Student: The target is an ImmA/IrrE family metallo-endopeptidase from Bacillales.

Its sequence: MWIENKVEELFKKHKTNDPLEIAGNLNIQINQFDLGNTYGFFQHCYRKKIINVNINLDESWKKFVIAHELGHAILHPNTNTPFLKRNTLQSIEKIEREANYFACYLLLFNTEPESFVEKKYYLAFHGIPSEMEIFIGGNEYI

The starting nanobody: EVQLVESGGGVVQPGGSLRLSCVASRITGSIPLMAWYRQTPGNQRDWLATISYAGTTNYADSVKGRFTVSRDNAKNTVYLQMNSLRPEDTALYYCRDLFRDYWGQGTLVTVSS

In silico complex, binder last:
């Protein structure tokens, strides 16, 4: 519910759904380095917000991870947030569900349209991991 | 849950025009990505056009130049303007919320002389 309004507000203000561009406009620093088995995490220290993304991910995954961590920066700015890992991609904990929903909604918001009938194909085309299908189809997880 | 209702279908002569509407209700905010499809008996649903929140569009080659998709976010409504209609455009027309993967019930368009 409220997450959709936040995404719409971000798009109206920044004229983009690209999480990297939005982060830049919000002065959120993006760091890339080897994080081993961690996909990414968000840090908020004093007045500085930082999104850390694993440099070893392909570009589609980097975009999703940046969108997920941007979700924490927007929705959970003052909360310690977990590291995003392969085995926690489908976490049912509230703040992770909200960050995943935010990422999916943002990445599909005002994207280049495509000619797919099946959900798995248009999600993949827009850079949404198949693991996120459980968060798409409504807001009952948030 | 989201509810999509198509309208505007009917019978029209070849060369004619129709405007379909898809009204979304029971939603918070605007639908991020909407698409139009059509289906003839015994076939799969064919994609026709997609429109983003800000109005960026893409069309199937079979309808490009004849069909125009637009949206009014204040009314949660997406439109399909169909011009230069042909008998092969006869189909059940559906709108779809691509984020929620929810389909309307469809509206019938018949193009015949």

All structures and binding outcomes here are computed, with no experimental test.

True or false: R96N with R100F, in the binder's CDR3, would boost affinity.

Tutor: False; predicted affinity stays level, so the starting design remains the baseline. Binder R96 hydrogen-bonds to the backbone of target V117, while R100 only grazes the target. The variant cannot be placed reliably, so its contacts offer no explanation.

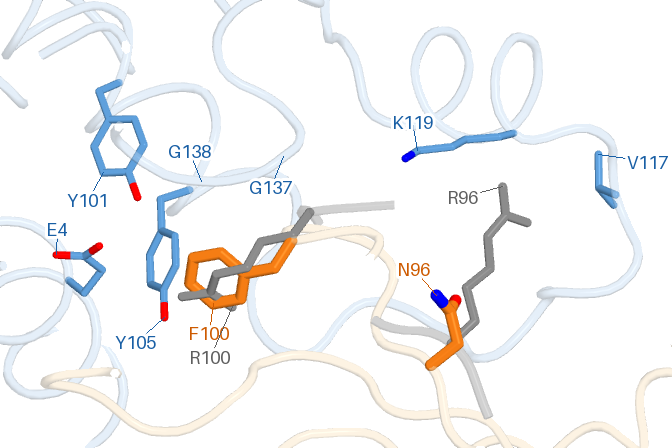
R96N and R100F near target E4, Y105, V117 and G137, with old side chains gray, new ones orange and target residues blue. Only one of the repeated predictions is pictured each time, with dashes for its possible hydrogen bonds; only those that persist from model to model count as bonds in the text.

Student: I only have budget for variants that improve binding. Does S52Q in CDR2 qualify?

Tutor: It doesn't; predicted binding goes down. The serine rests against target N110 and hydrogen-bonds to it. Glutamine may be too long for that close fit, though the variant's placement is uncertain.

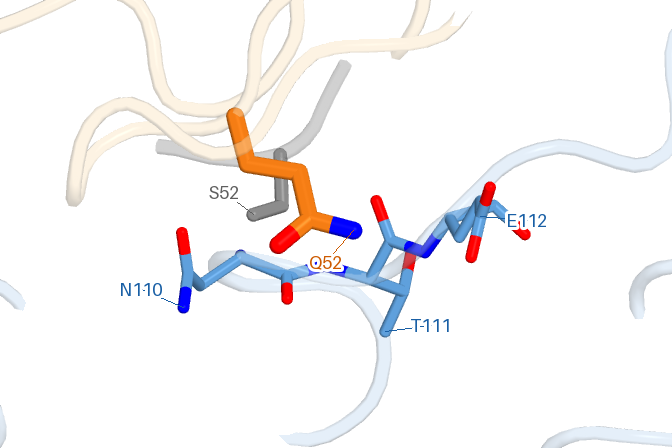
S52Q beside target N110, T111 and E112.

Student: Assess whether L33N in CDR1 damages binding.

Tutor: It doesn't; modelled binding improves greatly, and this becomes the baseline. Leucine only brushes target L108 and T111, whereas asparagine hydrogen-bonds to both backbones and to the T111 side chain. Its amide probably satisfies polar groups that a hydrocarbon cannot.

The binder also shifts. Its F99 gains a backbone-to-backbone hydrogen bond with target G137, and its D101 settles against that glycine, while some contacts with target M1, Y105 and P113 disappear.

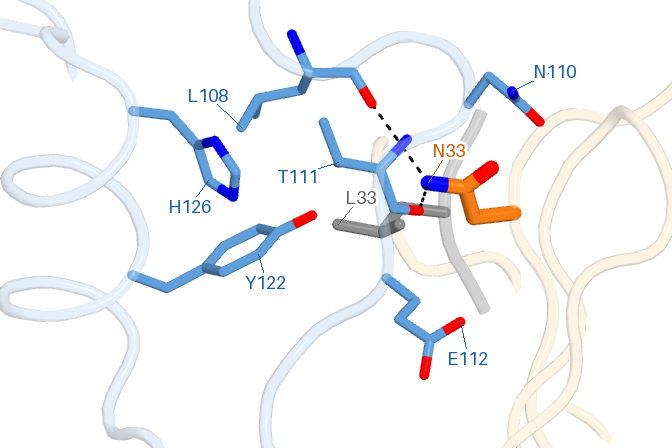
L33N among target L108, N110, T111 and E112.

Student: Suppose someone swaps in A54I in CDR2. Is that an upgrade?

Tutor: No, the prediction is more of a wash, and alanine stays. Isoleucine keeps the backbone hydrogen bond to target N110 and adds packing against target F11 and N110. Covering more surface brings no clear benefit here.

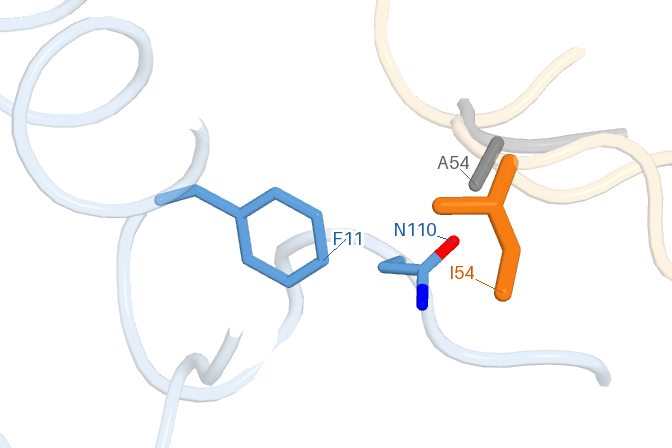
A54I beside target F11 and N110.

Student: Does G29S in CDR1, together with D101G in CDR3, reduce affinity?

Tutor: No, it raises predicted affinity, and both replacements join the baseline. Serine retains glycine's backbone hydrogen bond to target N5 and adds packing on target E4 and N5. Nearby, binder T28 trades a hydrogen bond with target M1 for one with N5.

At binder position 101, aspartate lies against target G137, which glycine hardly reaches. The gain could come from a closer fit along the target's first helix, from removing the acidic side chain, or both; this step cannot separate them.

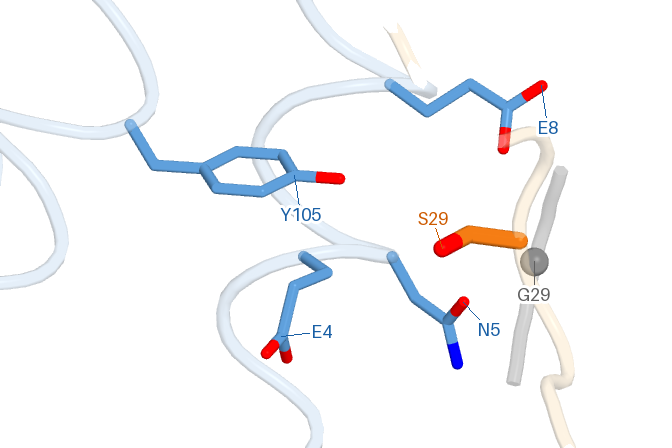
G29S near target E4, N5, E8 and Y105.

Student: Is R100M in CDR3 an upgrade or a downgrade?

Tutor: A large predicted downgrade. In the current baseline, this arginine forms a salt bridge with target E4. Uncharged methionine cannot, and the binder adopts a different pose in which it just skims target F33. The charge pair likely helps orient the binder. The starting design lacks that bridge, which may be why it tolerates losing the arginine in the first step.

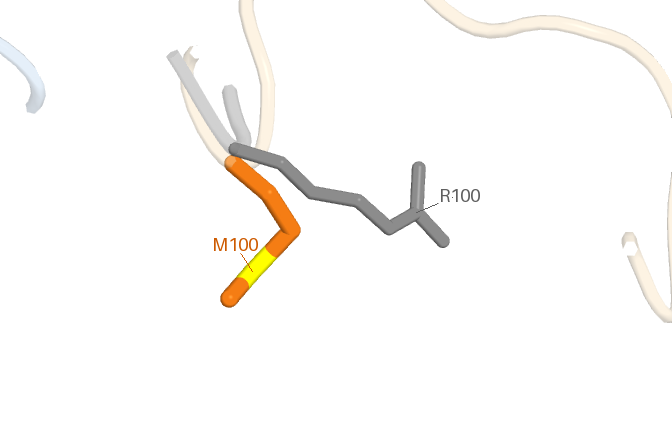
R100M with the old binder laid onto the new pose and no target residue near enough to draw.

Student: True or false: G101V in CDR3 would boost affinity.

Tutor: False; computed affinity goes down, so glycine stays. Valine presses on target G137, which glycine scarcely meets, but the backbone hydrogen bond to G137 moves from binder F99 to binder L98. Binder N33 also loses its bond to target L108. A branched side chain here seems to disturb how the loop lines up.

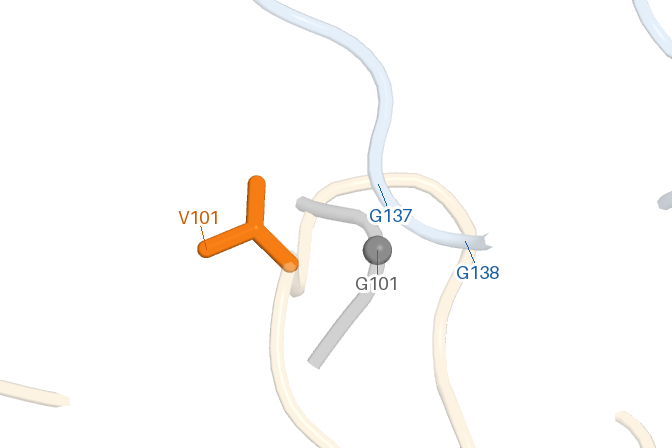
G101V near target G137 and G138, with the old binder laid onto the new pose.

Student: Does P32Y in CDR1 qualify for my improvements-only budget?

Tutor: It doesn't; predicted binding falls sharply. Tyrosine keeps proline's packing on target Y105 and F109, and adds packing and a hydrogen bond at target L108. However, binder N33 loses its own bond to that residue's backbone, and binder L98 comes off target P113. Compact, rigid proline may hold the loop in the shape its neighbour needs.

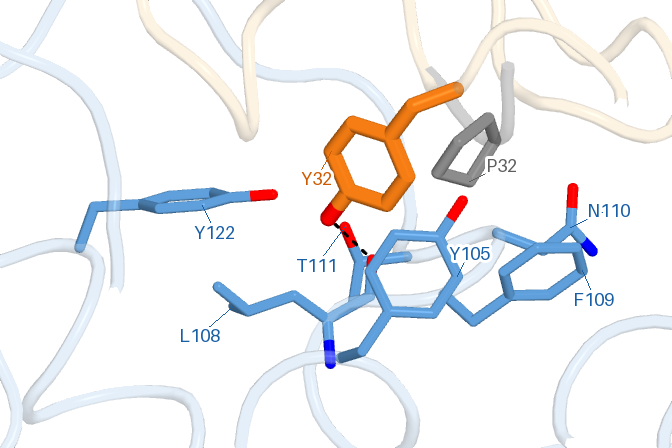
P32Y among target Y105, L108, F109 and T111.

Student: Assess whether Y53V in CDR2 damages binding.

Tutor: It does; modelled binding suffers badly. Tyrosine hydrogen-bonds to target E8 and spreads across E8, F11, K12, F109 and N110. Valine retains only the contacts with the last two, and binder P32 loses its packing as well. Valine appears too short to span the target's first helix and the adjacent loop.

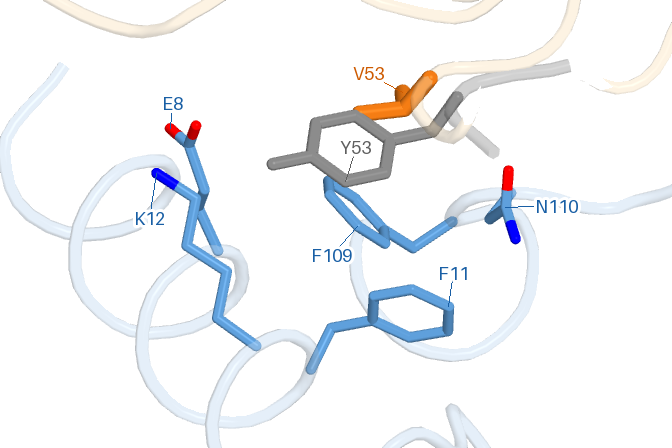
Y53V facing target E8, F11, K12, F109 and N110.

Student: Suppose S52P goes into CDR2. Would that be an upgrade?

Tutor: No, a predicted downgrade. Proline touches target N110 and E112 but lacks serine's hydrogen bond to N110, and binder T56 stops packing on target E112. With glutamine also faring worse, a small hydrogen-bonding side chain seems to suit this spot, and serine stays.

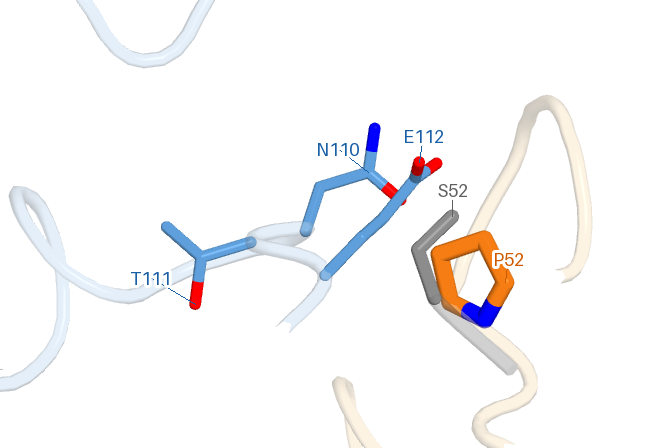
S52P beside target N110, T111 and E112.

Student: Does N58H in CDR2 reduce affinity?

Tutor: No, it is expected to raise it, and histidine enters the baseline. Asparagine lies against target E114 alone, while histidine reaches both E112 and E114. Its broader polar ring plausibly suits this acidic loop, although no salt bridge appears. Binder T50 also gains a hydrogen bond to the backbone of target P113, and binder F99 picks up target F135.

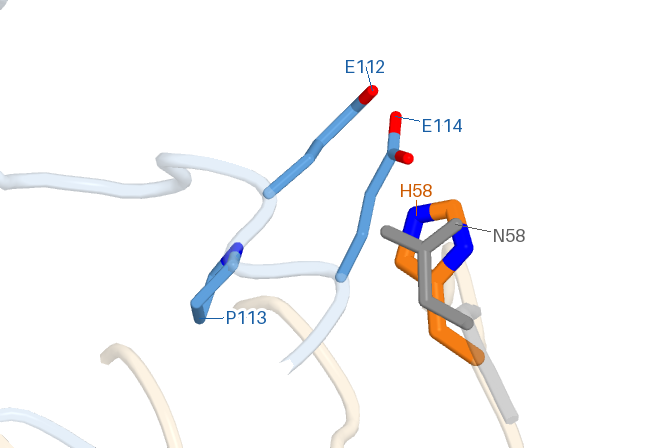
N58H alongside target E112, P113 and E114.

Student: Is S30R in CDR1, paired with R96S in CDR3, an upgrade or a downgrade?

Tutor: A steep downgrade in the predictions. Binder S30 hydrogen-bonds to target E8 through both backbone and side chain. Arginine gives that up and brings its positive charge near the like charge of target K12, while binder T28 and S29 lose their bonds to target N5.

Binder R96, which by now bonds to the backbones of target E140 and Y141, becomes a serine with no lasting contact. Either replacement could be responsible, and neither is kept.

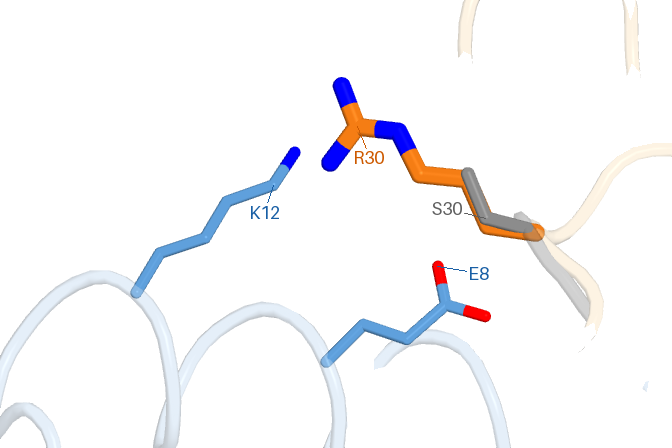
S30R near target E8 and K12.

Student: True or false: T56G in CDR2 would boost affinity.

Tutor: False; predicted affinity holds about level, and the baseline keeps threonine. It hydrogen-bonds to and leans on target E112, which glycine hardly touches. That bond seems dispensable, perhaps because water can satisfy the glutamate equally well.

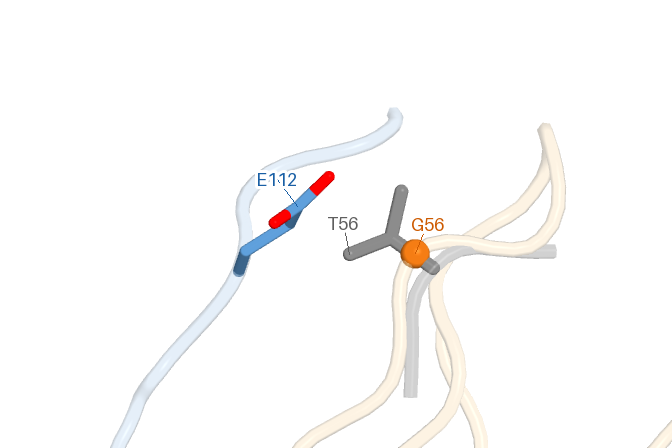
T56G beside target E112.

Student: On the baseline that now carries H58, does Y53V earn a place in my budget?

Tutor: It doesn't; computed binding again drops heavily. This time no dependable pose emerges, but the earlier step suggests the cost lies in losing tyrosine's reach to target E8, F11 and K12.

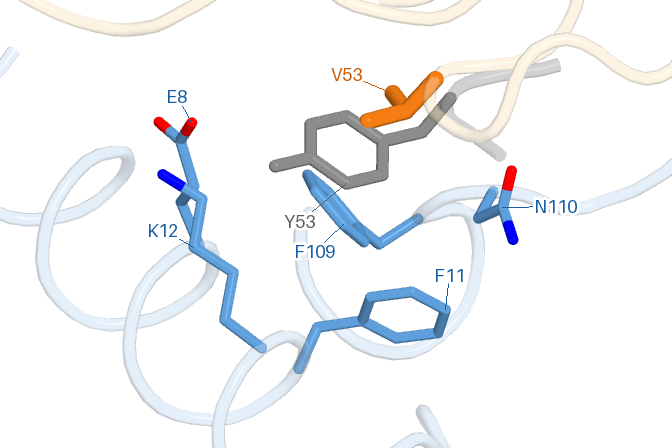
Y53V with target E8, F11, K12, F109 and N110.

Student: Assess whether F99W in CDR3 damages binding.

Tutor: It does; predicted binding suffers severely. Phenylalanine nestles among target Y101, C104, Y105, L108, F135 and I136. Tryptophan keeps most of these and adds a hydrogen bond to target Y101, but leaves F135. Binder T50 also loses its bond to target P113, and binder H58 its packing on target E114. The larger ring may fit this hydrophobic pocket only by unsettling CDR2.

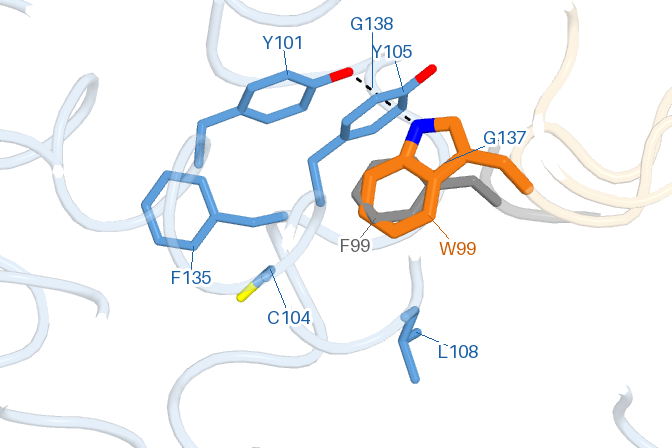
F99W among target Y101, C104, Y105, L108 and F135.

Student: Which design comes out best overall?

Tutor: The one carrying G29S, L33N, N58H and D101G. It is predicted to bind far better than the start, with a confidently modelled interface.

Its sequence: EVQLVESGGGVVQPGGSLRLSCVASRITSSIPNMAWYRQTPGNQRDWLATISYAGTTHYADSVKGRFTVSRDNAKNTVYLQMNSLRPEDTALYYCRDLFRGYWGQGTLVTVSS

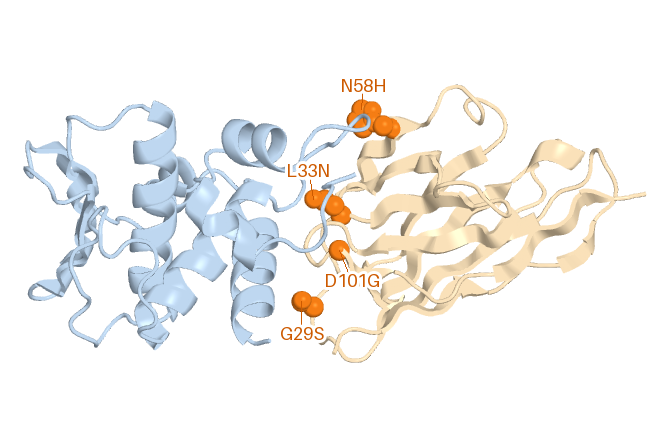
The final complex, with the target pale blue, the binder pale orange and side chains that differ from the start as orange spheres.

Student: What does this target want from a binder?

Tutor: The predictions favor two aromatic anchors on the binder: phenylalanine at 99 for the hydrophobic pocket, and tyrosine at 53 spanning helix and loop. Around them they favor well-matched polar groups: asparagine at 33 for target L108 and T111, serine at 52 for target N110, histidine at 58 for target E112 and E114, and arginine at 100 for target E4. Proline suits binder position 32. Support for binder S29, S30, R96 and, over aspartate, G101 comes only from paired replacements, while positions 54 and 56 look tolerant.

They argue against enlarging binder residues 32 or 99, shortening 53, putting glutamine or proline at 52, placing valine at 101, or removing the charge at 100 once its salt bridge forms. A new contact tends to be a poor trade when it displaces hydrogen bonds elsewhere in the interface.